# Refining a minibinder against an archaeal acetolactate synthase

The binder covered a strand edge and the neighbouring helix of an archaeal acetolactate synthase, a surface that mixes hydrophobic side chains, charged groups and exposed backbone.

Target sequence, possibly one domain of the enzyme: MEVISMVVNDEFGVMQRIMGEFTRRKINVDTIVVGKCEMPGKSRVVLTVSDRKQAEWAVDSLQRLHDIIQVELVDESRQEAYALVGNTFGKARLIGSMEEVEKMLQATNPDRFIRAVSAI

Starting binder, 65 residues: MPIIESEKDAKFLQEMLKEYYEEAKESEEGEIGRFYVNIDGEKYLVRMVLDSDGELIAYIKKVEQ

Folding the sequences together gives this model.
Amino acid sequence: MEVISMVVNDEFGVMQRIMGEFTRRKINVDTIVVGKCEMPGKSRVVLTVSDRKQAEWAVDSLQRLHDIIQVELVDESRQEAYALVGNTFGKARLIGSMEEVEKMLQATNPDRFIRAVSAI
Amino acid sequence: MPIIESEKDAKFLQEMLKEYYEEAKESEEGEIGRFYVNIDGEKYLVRMVLDSDGELIAYIKKVEQ
Repeated sequence: MEVISMVVNDEFGVMQRIMGEFTRRKINVDTIVVGKCEMPGKSRVVLTVSDRKQAEWAVDSLQRLHDIIQVELVDESRQEAYALVGNTFGKARLIGSMEEVEKMLQATNPDRFIRAVSAI
Repeated sequence: MPIIESEKDAKFLQEMLKEYYEEAKESEEGEIGRFYVNIDGEKYLVRMVLDSDGELIAYIKKVEQ
């Protein structure tokens, strides 16, 4: 599982153009997180792709887009996975590596959950 | 530190989480418990933490056996 991090202009249409690069190449995106970042008027986008070569291909493509300020592959030391899980008795956060969170989700089998991967 | 075997029975982990939800209602912020669990033959340390907003967090770390 590879993680791509980018800083992008915070405008309508930018996310469509970004996802278009993945769609044209038939690259599946497993998770995506988008949010405000430290640069005014910019957003940080962190997404995961299962194949290393596909991730490298996407990075090369994204580097050419005008709306992309920065784009990089992120090593494991900068990554963090989390899940918000919900059951009838309450909610909790699971925090760890991608593997650690996935194992716990499988073992606890919550009624509802969302898994995300971020990086800084 | 107790070791919990959950390789084939997710219900034990679900009951453990339920007990922590109940304990959290009467606890102060900070670490309220920790345990080891074996999942698929691998050992994990789970730290149960109540944050300052009263939200329950499980920090999970794979442990070398």

The binder's fourth strand paired with the backbone of target Arg93 and Ile95. Its sheet covered target Glu100, Lys103 and Met104, while its first helix reached from target Thr108 to Phe89. Throughout, residues numbered above 65 belong to the target.

However plausible they seem, all structures and binding effects here were computed, not measured. Each variant was built on the best design so far and compared with it, and its mutations were kept only where stated.

## Variant 1

Asp40Gly, Leu56Phe and Lys61Ala scored far below the starting design. Asp40 had formed a salt bridge with target Lys103, Leu56 had rested against Ala92, and Lys61 had only grazed Glu100. Glycine cannot keep that bridge, but without a reliable model the cause remained uncertain.

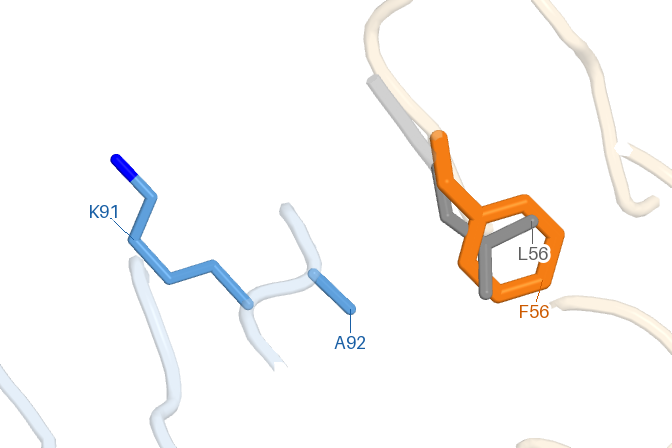
Leu56Phe near target Lys91 and Ala92, with the old side chain gray, the new one orange and target residues blue. Only one of the repeated predictions is pictured each time, with dashes for its possible hydrogen bonds; some don't hold up in repeat predictions, and the text doesn't count them.

## Variant 2

Gln14Phe, Tyr21Ile and Tyr59His brought a predicted loss. Position 14 traded hydrogen bonds to the backbone of target Thr108 and Asn109 for packing against Asn87 and Phe89. Ile21 no longer reached Lys91 or Ala92, while His59 stayed on Ile95. The new packing apparently failed to compensate.

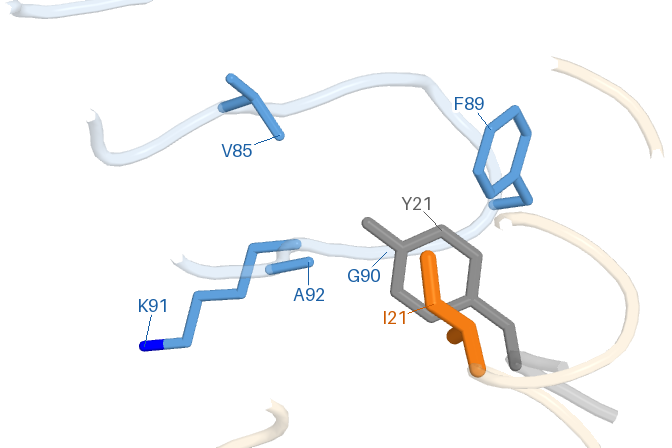
Tyr21Ile beside target Phe89, Gly90, Lys91 and Ala92.

## Variant 3

Tyr21Phe and Tyr59Phe were predicted to be tolerated, leaving the ranking about level. Both rings kept their packing, although position 21 lost its hydrogen bonds to the backbone of target Lys91 and Ala92. The hydroxyls therefore seemed dispensable.

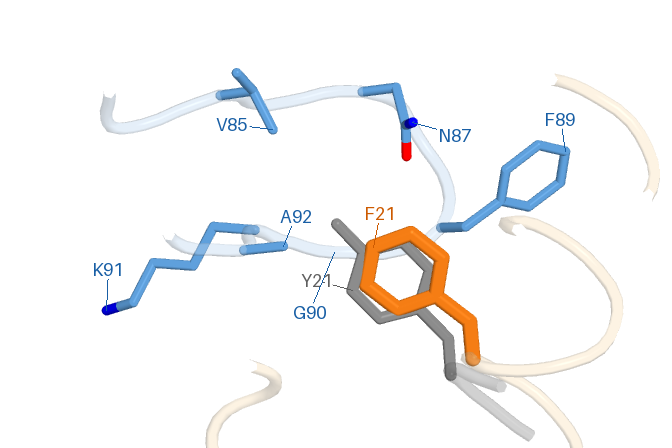
Tyr21Phe with target Phe89, Lys91 and Ala92.

## Variant 4

Ala58Gln and Ile60Val brought a predicted gain, and both were kept. Gln58 added packing against target Ala92 and Leu94, Val60 retained Glu100 and Met104, and the strand pairing held. Elsewhere, binder Asp40 gained a hydrogen bond to Gln106, while Glu55 lost its salt bridge with Lys91. Fuller coverage of the target strand may have helped.

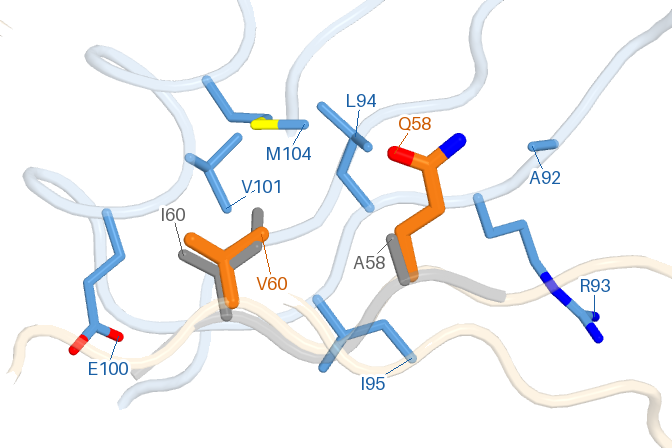
Ile60Val and Ala58Gln with target Ala92, Leu94, Glu100 and Met104.

## Variant 5

Val46Leu, Asp51Leu and Ile57Phe ranked far worse, and the binder could not be placed with confidence. Val46 had touched target Met104, Asp51 had paired with the charge of Arg93, and Ile57 had lain against Arg93 and Ile95. Added bulk or the lost charge could have been responsible.

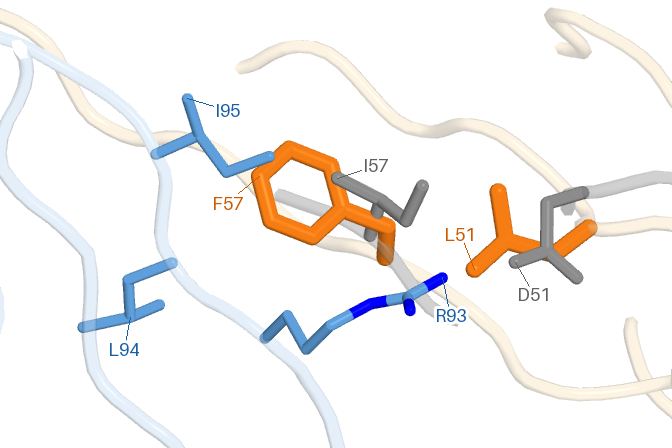
Ile57Phe and Asp51Leu, overlaid on the earlier pose, near target Arg93, Leu94 and Ile95.

## Variant 6

Leu17Trp, Asp40Thr and Asp51Phe were predicted to be severely damaging. No dependable complex emerged. The mutations removed the acids that had paired with target Lys103 and Arg93, and tryptophan may have been too large for leucine's place beside Thr108.

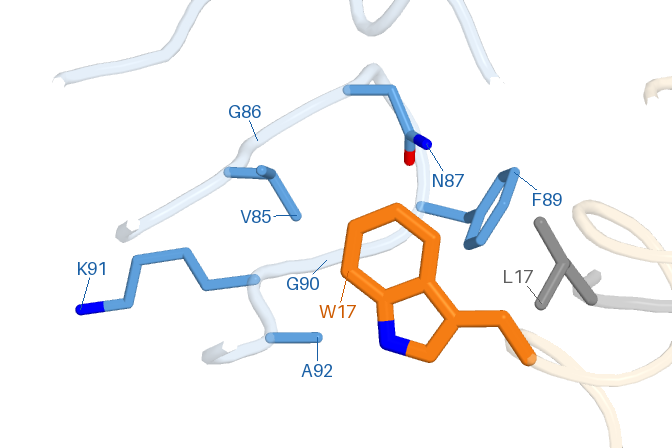
Leu17Trp with target Val85, Asn87, Phe89 and Ala92.

## Variant 7

Asp40Ala, Leu56His and Tyr59Glu produced a large predicted loss, leaving the binding geometry uncertain. Alanine cannot reproduce Asp40's bonds to target Lys103 and Gln106. The other two mutations put more polar groups where the binder had met Ala92 and Ile95, possibly a poor match for those hydrophobic side chains.

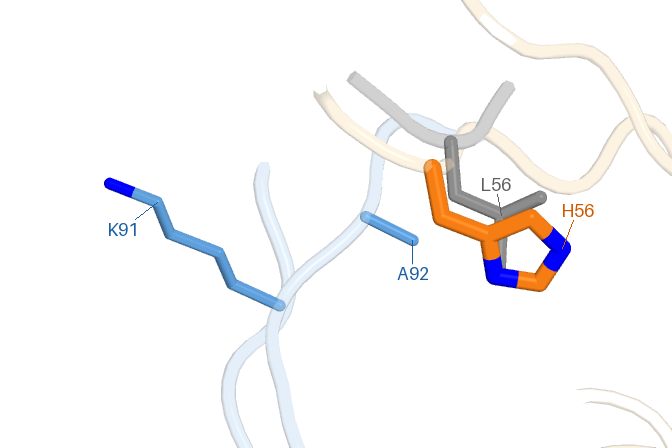
Leu56His, superimposed on the earlier pose, beside target Lys91 and Ala92.

## Variant 8

With Tyr21Asp, Asp40Met and Glu55Asp, the modelled interface deteriorated sharply. Asp21 kept only target Phe89 among tyrosine's partners, and Met40 merely brushed Lys103 and Gln106. Binder Leu56 and Gln58 also lost Ala92. New salt bridges, from Asp55 to target Arg93 and from Glu42 to Lys103, apparently could not offset these losses.

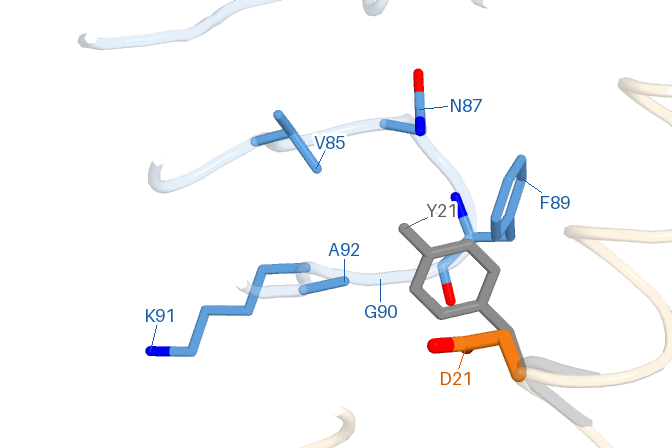
Tyr21Asp near target Phe89, Gly90, Lys91 and Ala92.

## Variant 9

Leu17Val and Val46Ala scored far below the best design so far. Both shortened hydrophobic side chains, which had contacted target Thr108 and Met104 respectively. This may have left gaps at the interface or inside the binder, though no trustworthy structure was available to confirm it.

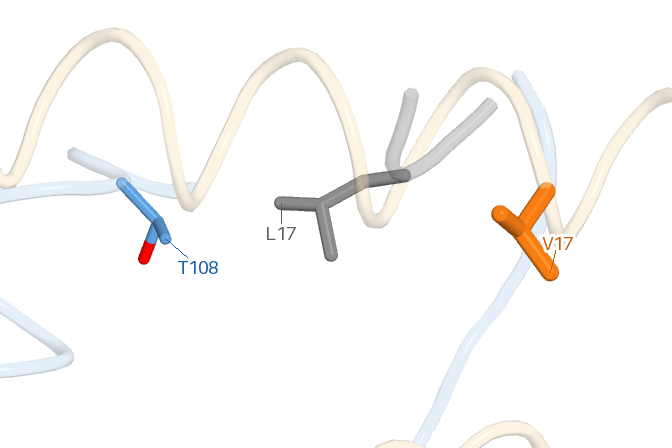
Leu17Val, placed on the earlier pose, beside target Thr108.

## Variant 10

Lys18Tyr, Glu55Tyr and Leu56Met ranked far worse. Lys18 had lain against target Phe89 and Leu56 against Ala92, while Glu55 had scarcely reached Lys91 and Arg93. The new arrangement was unresolved, so contacts could not explain the result.

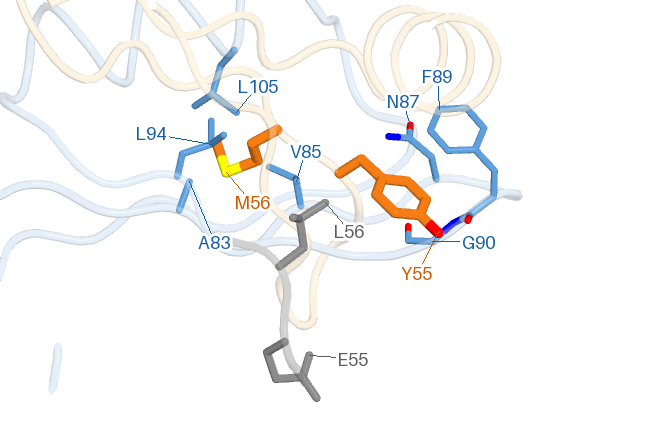
Leu56Met and Glu55Tyr, overlaid on the earlier pose, with target Val85, Phe89 and Leu94.

## Variant 11

Leu13Met, Lys18Arg and Glu55Leu gave a steep predicted loss. Leu13 had touched target Ala107 and Thr108, Lys18 had met Phe89, and Glu55 had been peripheral. Although two mutations were conservative, the binder found no convincing placement, and the reason stayed unclear.

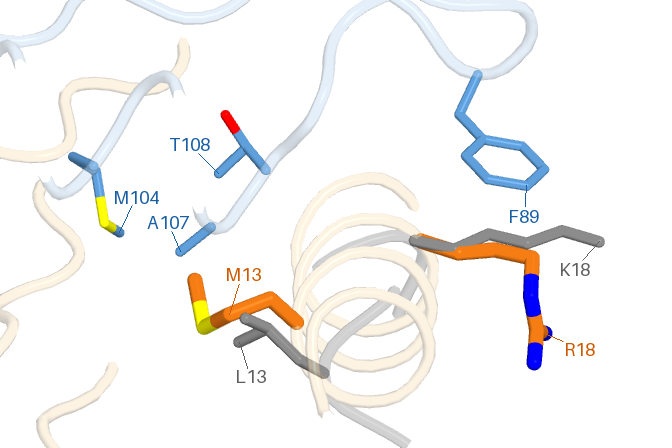
Leu13Met and Lys18Arg with target Phe89, Met104, Ala107 and Thr108.

## Variant 12

Gln14Leu, Gln58Ala and Val60Ile scored below the best design so far. Leu14 replaced a hydrogen bond to the backbone of target Thr108 with packing, and binder Leu17 lost touch with that residue. Ala58 gave up Ala92 and Leu94, although Ile60 reached Leu94. The result was consistent with undoing variant 4, but Gln14Leu may have contributed.

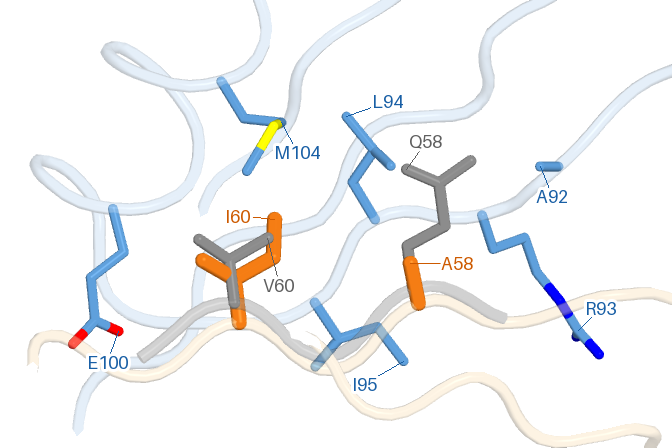
Val60Ile and Gln58Ala near target Ala92, Leu94, Glu100 and Met104.

## Variant 13

Phe12Arg, Lys18Glu and Ile57Asn were predicted to be advantageous and were carried forward. Asn57 kept isoleucine's packing partners and added a hydrogen bond to target Arg93, a natural partner for an amide. Glu18 stayed on Phe89, Arg12 made no lasting target contact, and binder Phe35 reached Met104. The new bond plausibly helped, but its effect was not isolated.

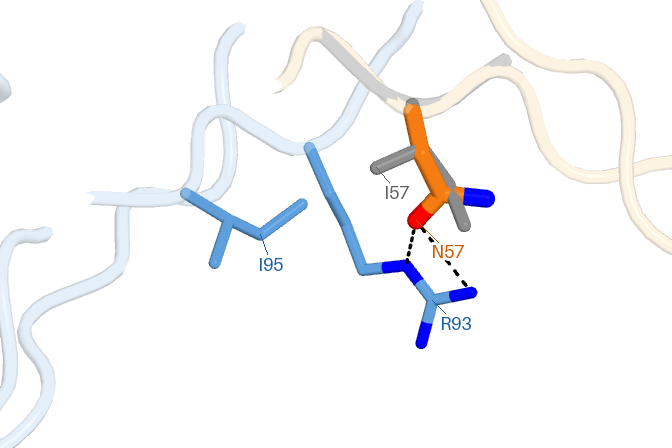
Ile57Asn beside target Arg93 and Ile95.

## Variant 14

After Glu22Leu and Gln58Ala, the modelled interface deteriorated. Position 22 had no steady partner on the target in either form, whereas Ala58 lost Ala92 and Leu94, making it the likelier cause. Binder Asn57 also lost its hydrogen bond to Arg93, and Phe35 left Met104.

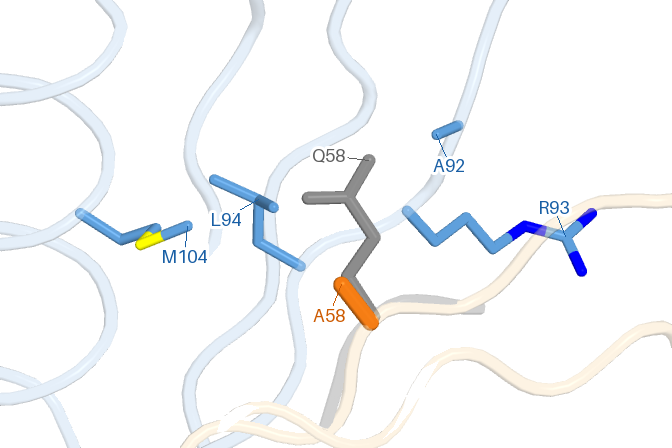
Gln58Ala with target Ala92, Arg93, Leu94 and Met104.

## Variant 15

Leu17Phe and Gln58Ala ranked worse. Phe17 added target Leu94 and Met104 to its contact with Thr108, but Ala58 again shed its packing, and binder Asp51 and Asn57 lost their bonds to Arg93. Reaching Leu94 from the helix seemingly did not make up for this.

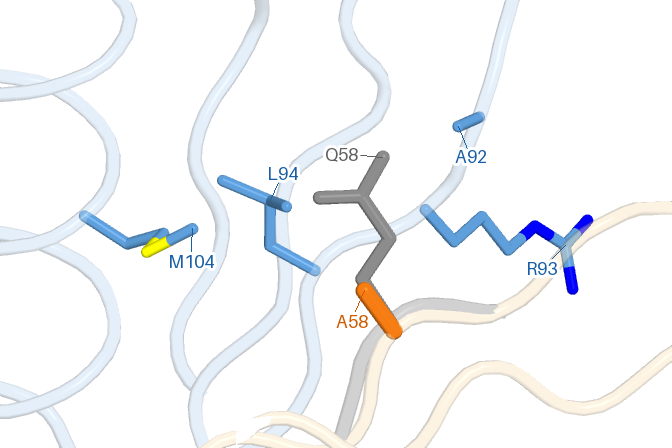
Gln58Ala near target Ala92, Arg93 and Leu94.

## Variant 16

Ile39Leu, Asn57Leu and Val60Ile were predicted to be damaging. Leu39 lost target Ala107, Leu57 could not offer a side-chain hydrogen bond to Arg93, and binder Asp51 lost its salt bridge there too. Ile60 kept valine's partners, so the contacts pointed more toward the other two mutations.

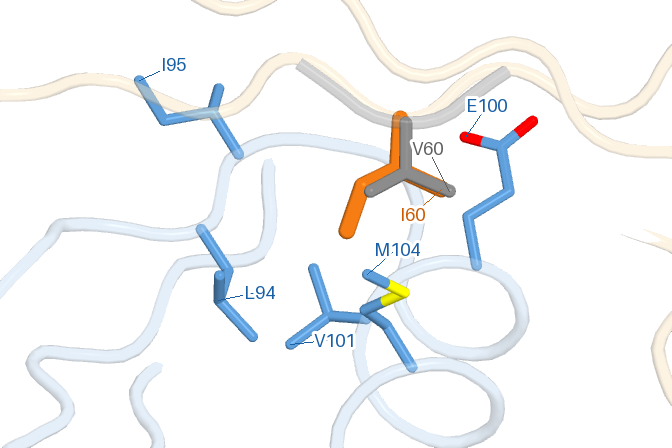
Val60Ile among target Leu94, Ile95, Glu100 and Met104.

## Variant 17

With Leu13Ala, Tyr21Met and Gln58Ala, the modelled interface improved, and all three were kept. Ala13 retained only target Ala107, and Met21 exchanged Ala92 for Asn87. Binder Glu22 now leaned on Phe89, and Lys25 hydrogen-bonded to its backbone. This time Ala58 touched Leu94. Smaller or more flexible side chains may have let the binder settle differently, making glutamine unnecessary at position 58.

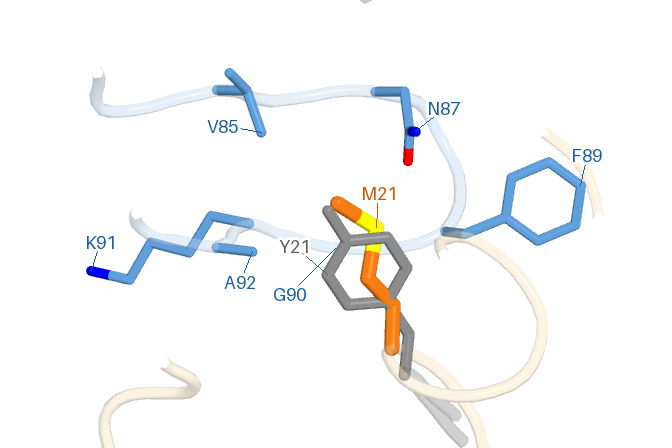
Tyr21Met beside target Asn87, Phe89, Gly90 and Lys91.

## Variant 18

Ala13Leu, Gln14Leu and Glu18Lys caused a large predicted loss. Leu13 added target Met104 and Thr108, but binder Phe35 and Ile39 lost Met104, and Leu14 hardly reached Thr108. Lys18 stayed on Phe89. In this background, the larger residue at position 13 may have displaced its neighbours.

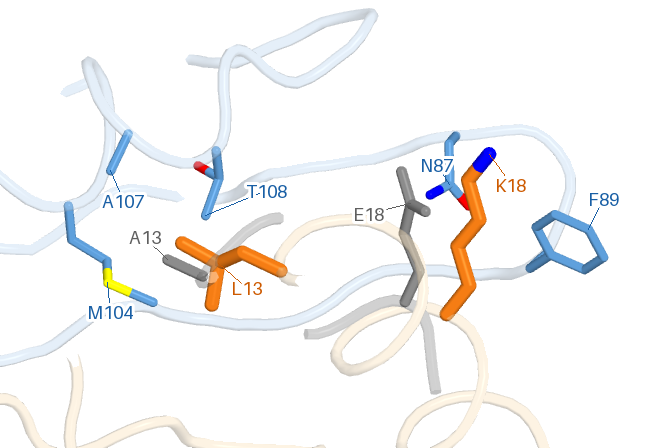
Ala13Leu and Glu18Lys with target Phe89, Met104, Ala107 and Thr108.

## Variant 19

Met16Val, Leu17Phe and Lys43Arg left the ranking essentially unchanged. Phe17 added target Val85 and Leu94, while positions 16 and 43 made no persistent target contact. Binder Tyr44 gained a hydrogen bond to Glu99, but Ile39 lost Met104, so the changes may have cancelled out.

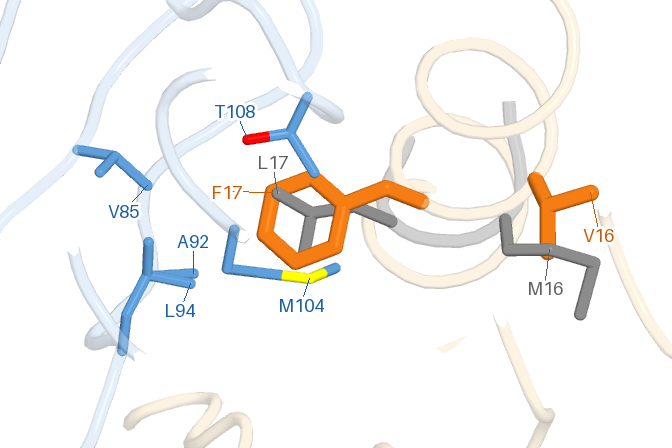
Leu17Phe and Met16Val near target Val85, Leu94 and Thr108.

## The resulting design

Variant 17 was the best overall and scored far above the start in the predictions. It carried Ile60Val from variant 4, Phe12Arg, Lys18Glu and Ile57Asn from variant 13, and its own Leu13Ala and Tyr21Met. Position 58 had returned to alanine.

Final sequence: MPIIESEKDAKRAQEMLEEYMEEAKESEEGEIGRFYVNIDGEKYLVRMVLDSDGELNAYVKKVEQ

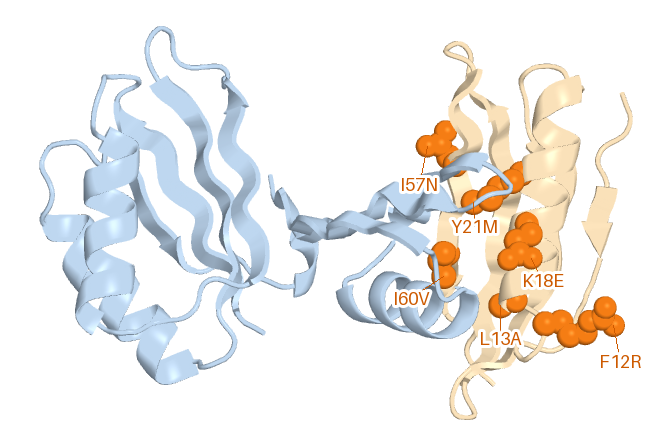
The final complex, with the target pale blue, the binder pale orange and side chains that differ from the start as orange spheres.

## What the predictions favored

Mutations always came in groups, so these preferences are inferences. The predictions favored a binder strand, positions 56 to 60, paired with the backbone of target Arg93 and Ile95. Along it they preferred leucine at 56 against Ala92, a hydrogen-bonding asparagine at 57 for Arg93, a residue at 58 that reached Leu94, and a compact valine at 60.

Against the target helix, they favored hydrophobic cover for Met104 from binder Phe35, Ile39 and Val46, flanked by salt bridges from Asp40 to Lys103 and from Lys62 to Glu99. On the binder helix, the preferred combination was a small residue at 13, glutamine at 14, leucine or phenylalanine at 17, and Glu18 with a flexible, hydrophobic Met21 beside target Phe89.

The predictions argued against replacing binder Gln14, Asp40, Val46, Asp51, Glu55 or Leu56, since every variant that did so ranked worse. The same held for tryptophan or valine at 17 and isoleucine or aspartate at 21. Extra hydrophobic bulk brought no predicted gain when established contacts were lost along with it.